# Tuning a helical minibinder against adenosylmethionine decarboxylase

The target is adenosylmethionine decarboxylase from Pseudomonadota, an enzyme of polyamine synthesis. Every structure and binding effect here comes from computation, and none has been measured.

Target sequence: MTERLPPIVPPGQHLLIDFWGARHLTDLSRIEKALREAAEACGATILKLMLHGFGEGAGITGVAILAESHISIHTWPELDYAALDIFMCGACDPQKALPCLRAHFEPSTESIISHRRGGTSAQAIK

Starting binder, 72 residues: GNSADSAASRREMIALTEEGMAAISELDERGKVPEARLRRLWHRLISALVYDDDEEEIRRVARELRRLLAAS

Backbone model:
Amino acid sequence: MTERLPPIVPPGQHLLIDFWGARHLTDLSRIEKALREAAEACGATILKLMLHGFGEGAGITGVAILAESHISIHTWPELDYAALDIFMCGACDPQKALPCLRAHFEPSTESIISHRRGGTSAQAIK
Amino acid sequence: GNSADSAASRREMIALTEEGMAAISELDERGKVPEARLRRLWHRLISALVYDDDEEEIRRVARELRRLLAAS
Repeated sequence: MTERLPPIVPPGQHLLIDFWGARHLTDLSRIEKALREAAEACGATILKLMLHGFGEGAGITGVAILAESHISIHTWPELDYAALDIFMCGACDPQKALPCLRAHFEPSTESIISHRRGGTSAQAIK
Repeated sequence: GNSADSAASRREMIALTEEGMAAISELDERGKVPEARLRRLWHRLISALVYDDDEEEIRRVARELRRLLAAS
């Protein structure tokens, strides 16, 4: 496993996060805080954070751009659902963002798929 | 990519995306462009920046947004 040459892309870890029964999905300032805290938990520096809410009752979409990483979010308040993805390069561990994201969004259930970048890996379905 | 050209390109892509998102926010506030269209333009910007590394797509969306601002 570790003896295979990596592909030419930089190594990293990608989390695909689904939160169901989630709260605070239209609160732009709270979501901004959640993304900043998630980046800090991973030891990452935010270069730019861009969020937008599309009117009353609609969800929020956005992205935190980190040096060689990102956190993105889309919320569907009509479904109590949020989808986030976190990609981190190098020594950063995106798993460290999960406790603060859970604390901010308070999901009833979740699905988290971890995908190693820079190679092929089997994914566990949960 | 760690070349100076790649770093400058990425900074330019981020700046264009930020300008595009500000334009989307302004158009949304004016209320003359359907929200569904603005949402699609936003998703195009994010995808181009984050997943596709596609500067030309960002520029296309930015031009569309500038045109919409001028027309509204």

The binder lays two helices against the target's strands and neighbouring loops. From helix 1, Ile14, Glu18, Met21, Ser25 and Asp28 follow target Lys48, Met50 and His52. From helix 2, Glu35, Leu38, Arg39 and Trp42 gather around Phe54 in a target loop, while Ile46, Leu49, Val50 and Tyr51 continue across the sheet. Each variant is made from, and compared with, the best design so far, called the parent sequence.

## 1. Methionine 21 to phenylalanine

Binder Met21 rests against target Met50. Here is the computed call for phenylalanine: binding is flat. The ring keeps Met50 and reaches target Val63, so there seems to be room for it, but the parent sequence stays.

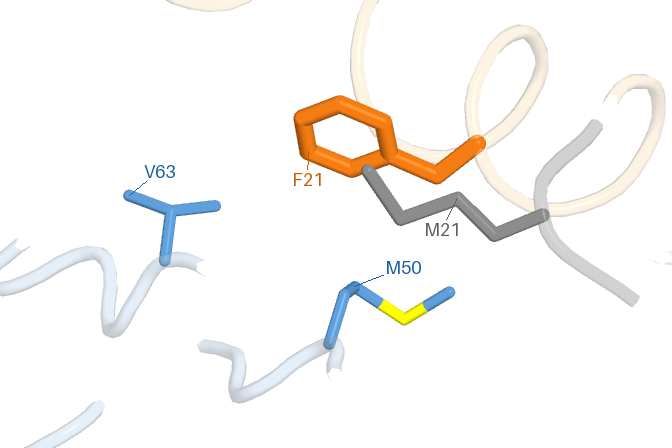
Methionine 21 to phenylalanine, with the old side chain gray, the new one orange, and target Met50 and Val63 blue. The close-ups each come from a single predicted structure, whose polar contacts are dashed; the text goes by what most predictions agree on, which may be fewer bonds.

## 2. Leucine 38 to isoleucine

Binder Leu38 touches target Phe54. With isoleucine, the binder appears in the model to bind just as tightly. Ile38 meets the same ring, suggesting that either hydrophobic shape serves. The mutation is not kept.

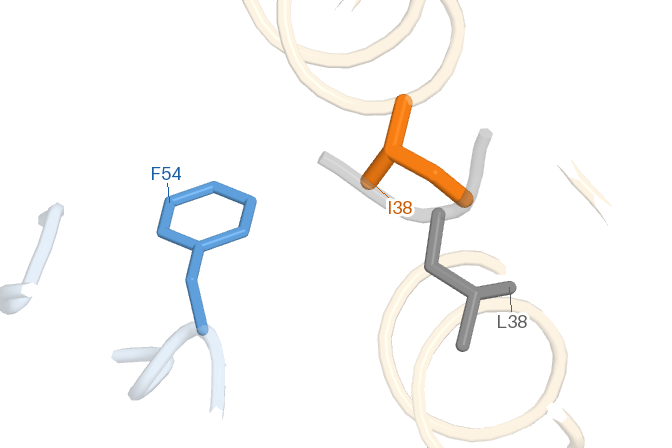
Leucine 38 to isoleucine, beside target Phe54.

## 3. Arginine 39 to lysine

Binder Arg39 also lies against target Phe54. With lysine, predicted binding holds steady. Lys39 preserves the contact and the positive charge, probably making it a near equivalent. The parent sequence is unchanged.

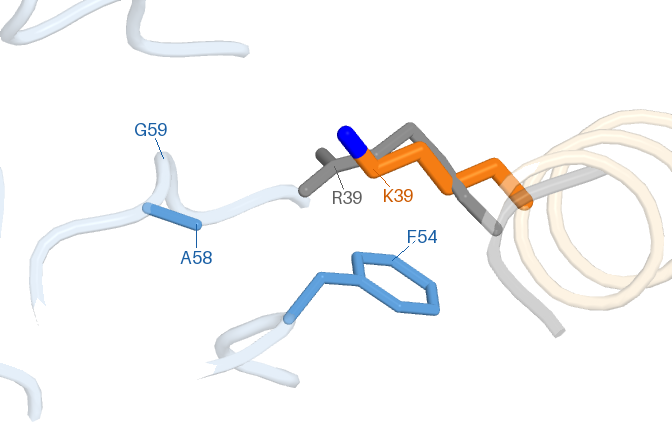
Arginine 39 to lysine, with target Phe54, Ala58 and Gly59.

## 4. Glutamate 35 to arginine, arginine 39 to glutamine

Both binder residues flank target Phe54. With the pair changed, the predicted hold on the target is neither tighter nor looser. Both replacements touch Phe54, and Arg35 hydrogen-bonds to its backbone. Long polar side chains seem acceptable here even with different charges, though neither is carried forward.

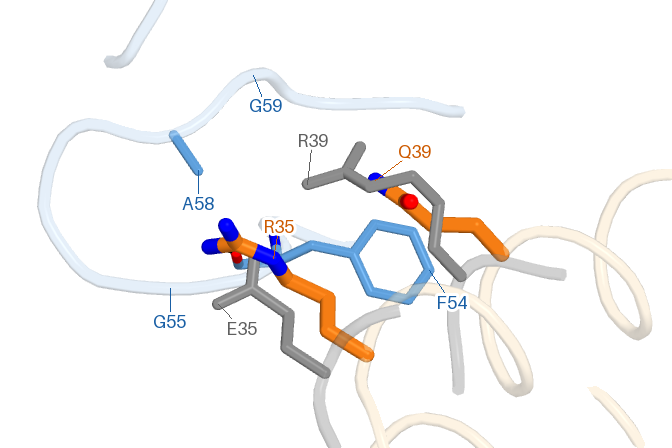
Glutamate 35 to arginine and arginine 39 to glutamine, with target Phe54, Gly55, Ala58 and Gly59.

## 5. Isoleucine 14 to valine, serine 25 to aspartate

Binder Ile14 contacts target Lys48 and Ile65, and Ser25 hydrogen-bonds to target His52. Under these mutations, predicted affinity goes down. The model cannot place this variant reliably, so its contacts are unknown. Shortening a hydrophobic side chain or adding charge near His52 could each be responsible. Both are dropped.

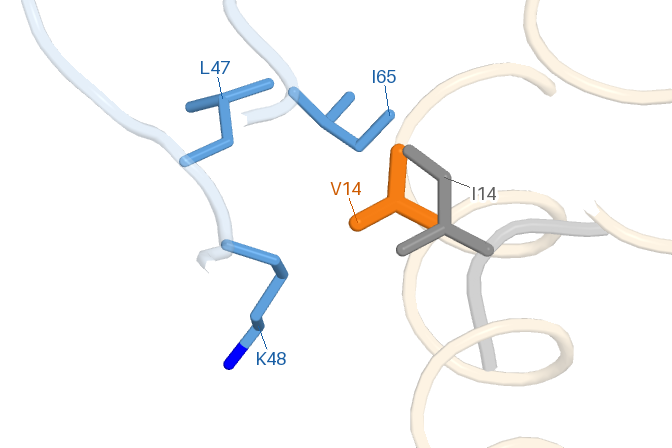
Isoleucine 14 to valine, with target Leu47, Lys48 and Ile65.

## 6. Tryptophan 42 to phenylalanine

Binder Trp42 spans target Leu51, His52, Phe54 and Thr61, and hydrogen-bonds to Thr61. The computed call for phenylalanine is that binding is flat. Phe42 touches Thr61 and Gly62 and cannot form the side-chain hydrogen bond, which therefore looks dispensable. The parent sequence keeps tryptophan.

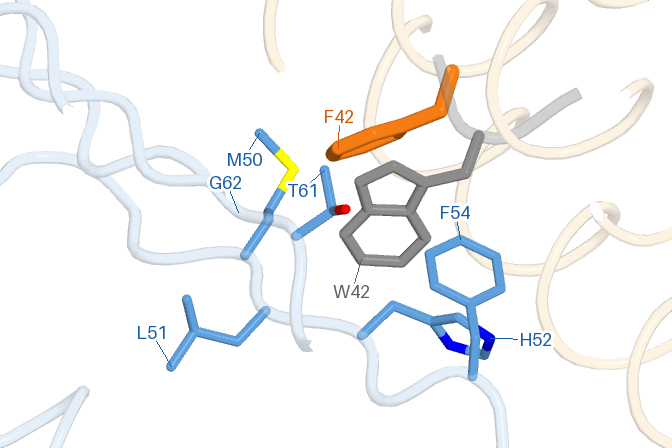
Tryptophan 42 to phenylalanine, with target Met50, Leu51, His52, Phe54, Thr61 and Gly62.

## 7. Glutamate 18 to arginine, arginine 39 to histidine

Binder Glu18 forms a salt bridge with target Lys48, while Arg39 borders target Phe54. With both mutations, the binder is predicted to bind less tightly. No dependable arrangement of the complex emerges. Facing Lys48 with another positive charge is a plausible cause, but the histidine may contribute too. Neither is kept.

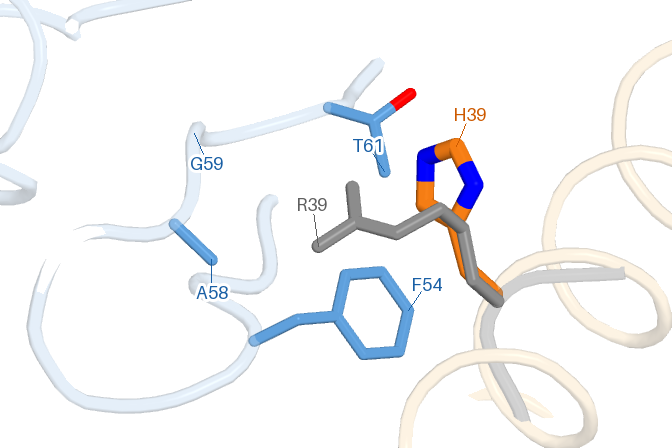
Arginine 39 to histidine, laid onto the earlier design's pose, with target Phe54, Ala58, Gly59 and Thr61.

## 8. Tyrosine 51 to glutamate

Binder Tyr51 hydrogen-bonds to target Ser72 and Asp85. With glutamate, modelled binding holds steady. Glu51 makes no lasting contact with the target, and the contacts do not explain why that loss is tolerated. Tyrosine stays.

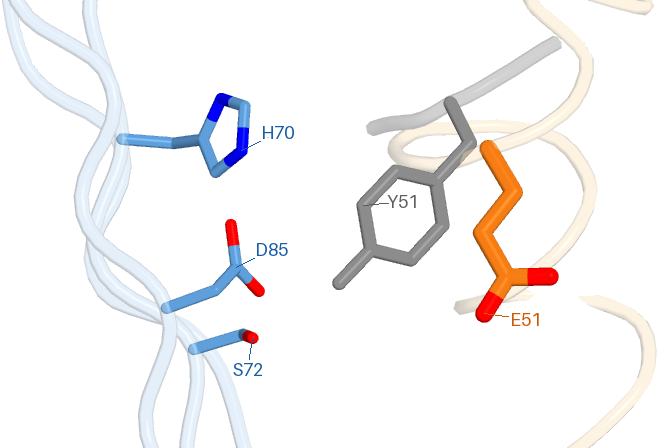
Tyrosine 51 to glutamate, with target His70, Ser72 and Asp85.

## 9. Threonine 17 to methionine

Binder Thr17, on helix 1, only grazes target Met50. The change is to methionine, and the predicted hold on the target is tighter. Met17 settles against both Met50 and Ile65, so its longer, flexible side chain probably fills hydrophobic space that threonine leaves open. Binder Arg10 and Trp42 also gain hydrogen bonds to the target backbone, at Ser69 and Thr61 respectively. This variant becomes the parent sequence.

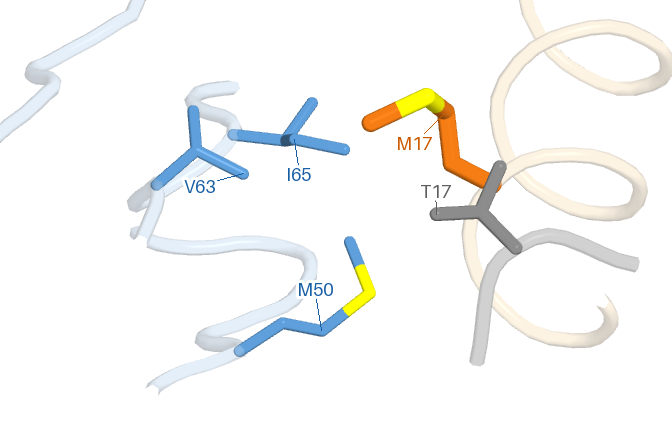
Threonine 17 to methionine, with target Met50, Val63 and Ile65.

## 10. Glutamate 35 to phenylalanine

Binder Glu35 sits against target Phe54. Under phenylalanine, predicted affinity goes down sharply. The variant has no trustworthy placement on the target, so contacts offer no explanation. Putting one aromatic ring near another does not guarantee a useful interaction, and the mutation is discarded.

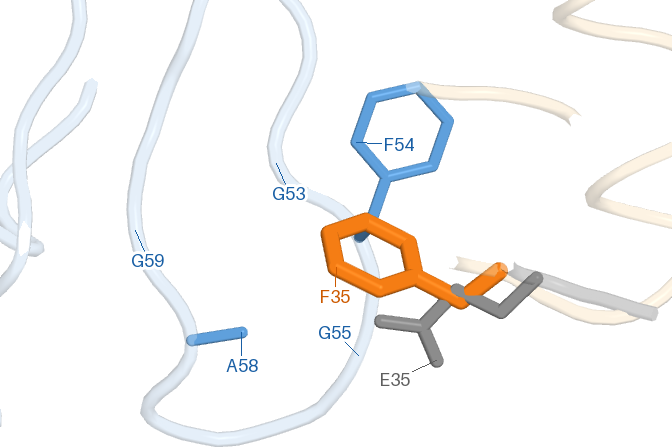
Glutamate 35 to phenylalanine, laid onto the earlier design's pose, with target Gly53, Phe54, Gly55, Ala58 and Gly59.

## 11. Glutamate 35 to leucine

Leucine now replaces the same glutamate beside target Phe54. Here the computed call is that binding is down. Leu35 still touches Phe54, but distant binder Arg10 loses its hydrogen bond to the target's Ser69 backbone. A nonpolar side chain may shift how the whole binder sits. Glutamate remains.

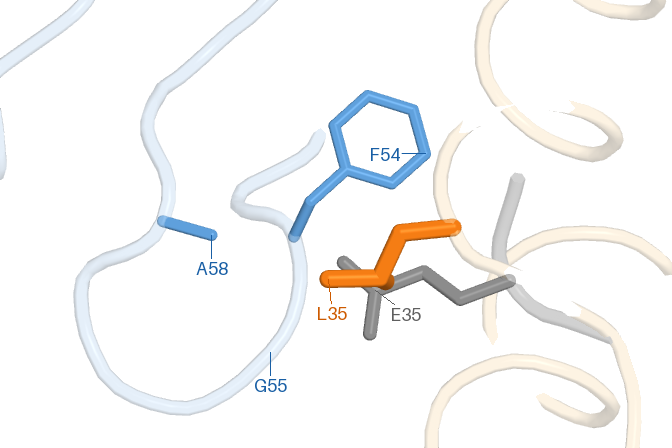
Glutamate 35 to leucine, with target Phe54, Gly55 and Ala58.

## 12. Glutamate 35 to tyrosine

Tyrosine offers target Phe54 a ring with a hydroxyl in place of the binder's carboxylate. With it, the binder appears in the model to bind less tightly. Tyr35 reaches Phe54 and Ala58, while binder Leu38 loses Phe54. Since arginine is tolerated in variant 4, this position may prefer a flexible, charged side chain to a ring or a hydrophobic one. The parent sequence stands.

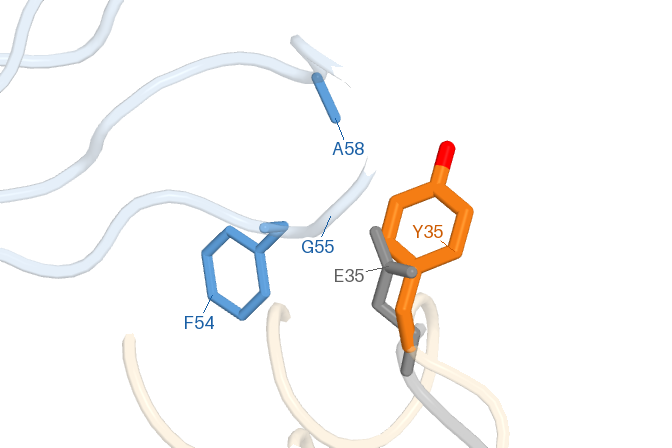
Glutamate 35 to tyrosine, with target Phe54, Gly55 and Ala58.

## 13. Methionine 21 to threonine

In the parent sequence, binder Met21 touches target Met50 and His52. With threonine, predicted binding weakens. Thr21 retains only Met50, and binder Leu38, Trp42 and Ile46 also give up interactions. Given that phenylalanine fits here, threonine is probably too short and polar to fill the space. It is not kept.

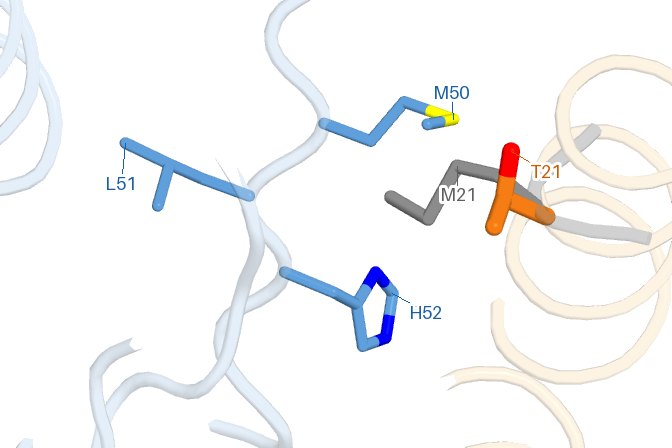
Methionine 21 to threonine, with target Met50, Leu51 and His52.

## 14. Alanine 23 to leucine

Binder Ala23, on helix 1, has no persistent contact with the target. Changing it to leucine makes the predicted hold tighter. Leu23 makes no such contact either, although binder Tyr51 now leans on target Asp85. The contacts do not really explain the gain, which might come from steadying the binder's own fold. Leu23 joins Met17 in the parent sequence.

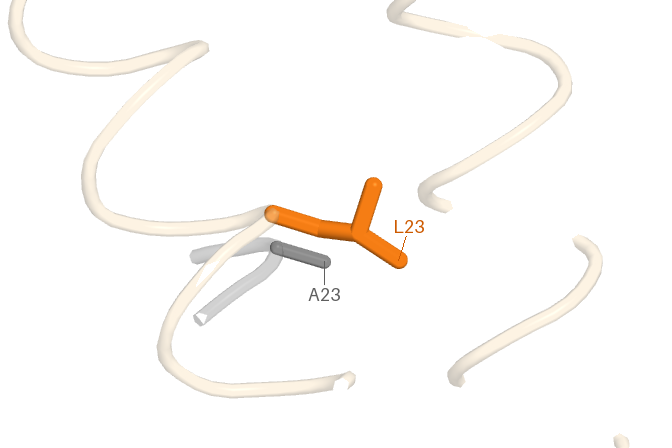
Alanine 23 to leucine, with no target residue close enough to be drawn.

## 15. Aspartate 28 to leucine

Binder Asp28 lies against target His52 and hydrogen-bonds to it. Under leucine, predicted affinity goes down. Leu28 touches Phe54 instead, and that hydrophobic contact apparently cannot replace a polar partner for the histidine. Aspartate stays.

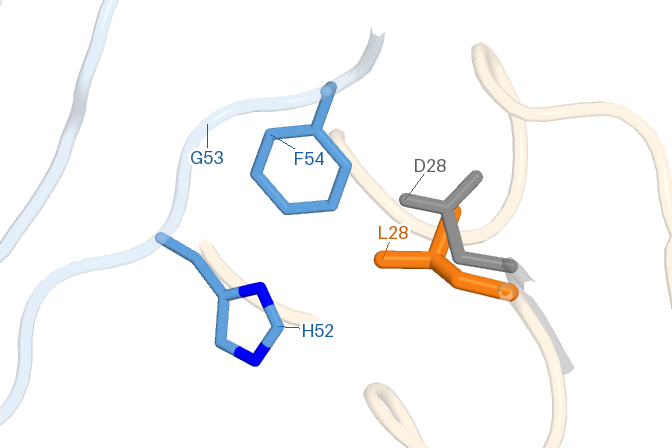
Aspartate 28 to leucine, with target His52, Gly53 and Phe54.

## 16. Methionine 21 and tryptophan 42 to phenylalanine

Binder Met21 now contacts target Met50 and Leu51. Trp42 covers target Met50, His52, Phe54 and Thr61, with a hydrogen bond to the Thr61 backbone. Here is the computed call for two phenylalanines: binding is up.

Phe21 keeps Met50 and Leu51 and extends to Gly62 and Val63, while Phe42 holds His52, Phe54 and Thr61. Binder Arg10 gains a hydrogen bond to target His70, though Ile24 and His43 lose target contacts. The smaller ring at 42 may leave room for the larger side chain at 21. Each mutation is neutral alone in the starting design, but Met17 and Leu23 are now present too, so the gain cannot be assigned to either ring or to their pairing alone. Both enter the parent sequence.

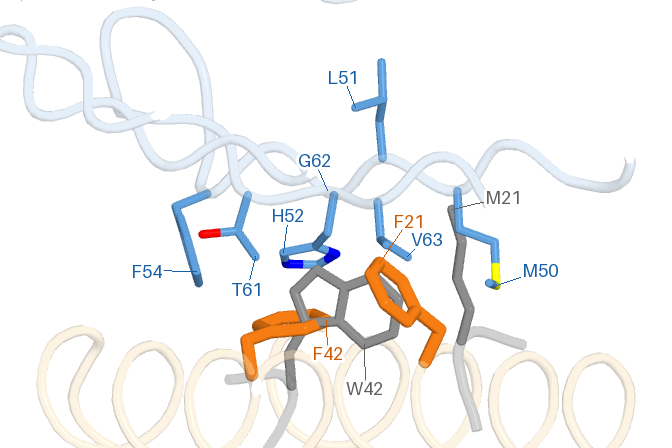
Methionine 21 and tryptophan 42 to phenylalanine, with target Met50, Leu51, His52, Phe54, Thr61, Gly62 and Val63.

## 17. Tyrosine 51 to glutamate

Binder Tyr51 now rests on target His14 and hydrogen-bonds to Asp85. With glutamate, predicted binding weakens. Glu51 again finds no stable partner, and the hydrogen bonds from binder Arg10 to His70 and Ser25 to His52 disappear. The same mutation is neutral in variant 8, so tyrosine's value seems to depend on how the rest of the binder sits. It is retained.

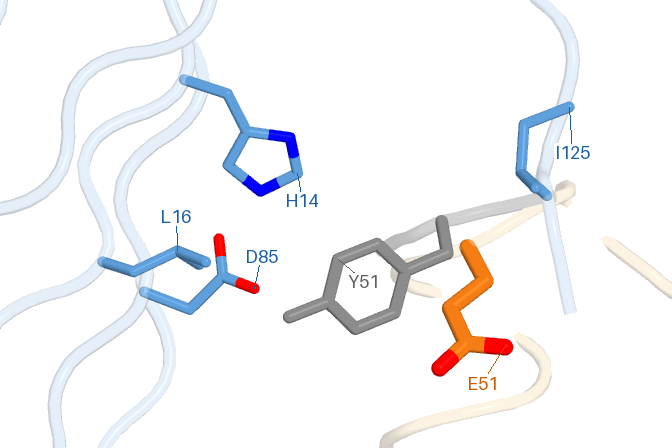
Tyrosine 51 to glutamate, with target His14, Leu16, Asp85 and Ile125.

## What this target wants from a binder

The best design is variant 16, carrying Met17, Phe21, Leu23 and Phe42. It is predicted to bind far better than the start, with a confidently modelled interface.

Final binder: GNSADSAASRREMIALMEEGFALISELDERGKVPEARLRRLFHRLISALVYDDDEEEIRRVARELRRLLAAS

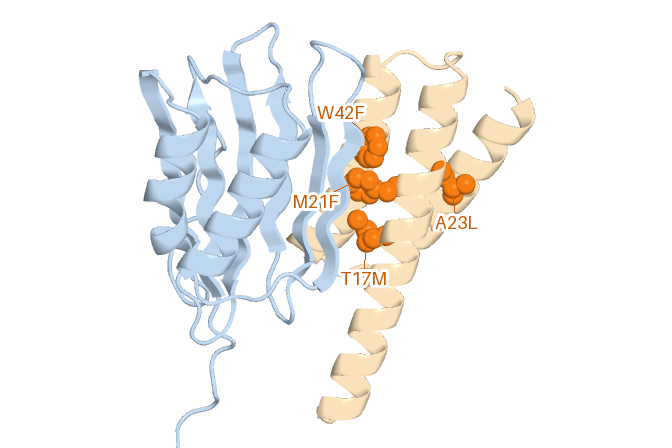
The final complex, with the target pale blue, the binder pale orange, and side chains that differ from the start as orange spheres.

The predictions favor substantial hydrophobic side chains over target Met50, Val63 and Ile65: methionine at binder position 17 and phenylalanine at 21, accompanied by phenylalanine at 42. Binder Ile14, Ile46 and Leu49 extend this surface. Leucine at 23 is also favored, apparently indirectly.

Around that core, the predictions favor polar partners. Binder Asp28 pairs with target His52, and Tyr51 with target Asp85. Glu18 facing target Lys48 and Ser25 facing His52 look worth keeping, although they, like Ile14, are only changed alongside another residue. Binder Arg10, never mutated, hydrogen-bonds to the target's loop backbone at Leu66, Ala67 and Ser69.

Beside target Phe54, the models accept leucine or isoleucine at binder position 38, a long polar side chain at 39 and a charged one at 35. They disfavor leucine, tyrosine and especially phenylalanine at 35, threonine at 21, leucine at 28 and, in the final design, glutamate at 51.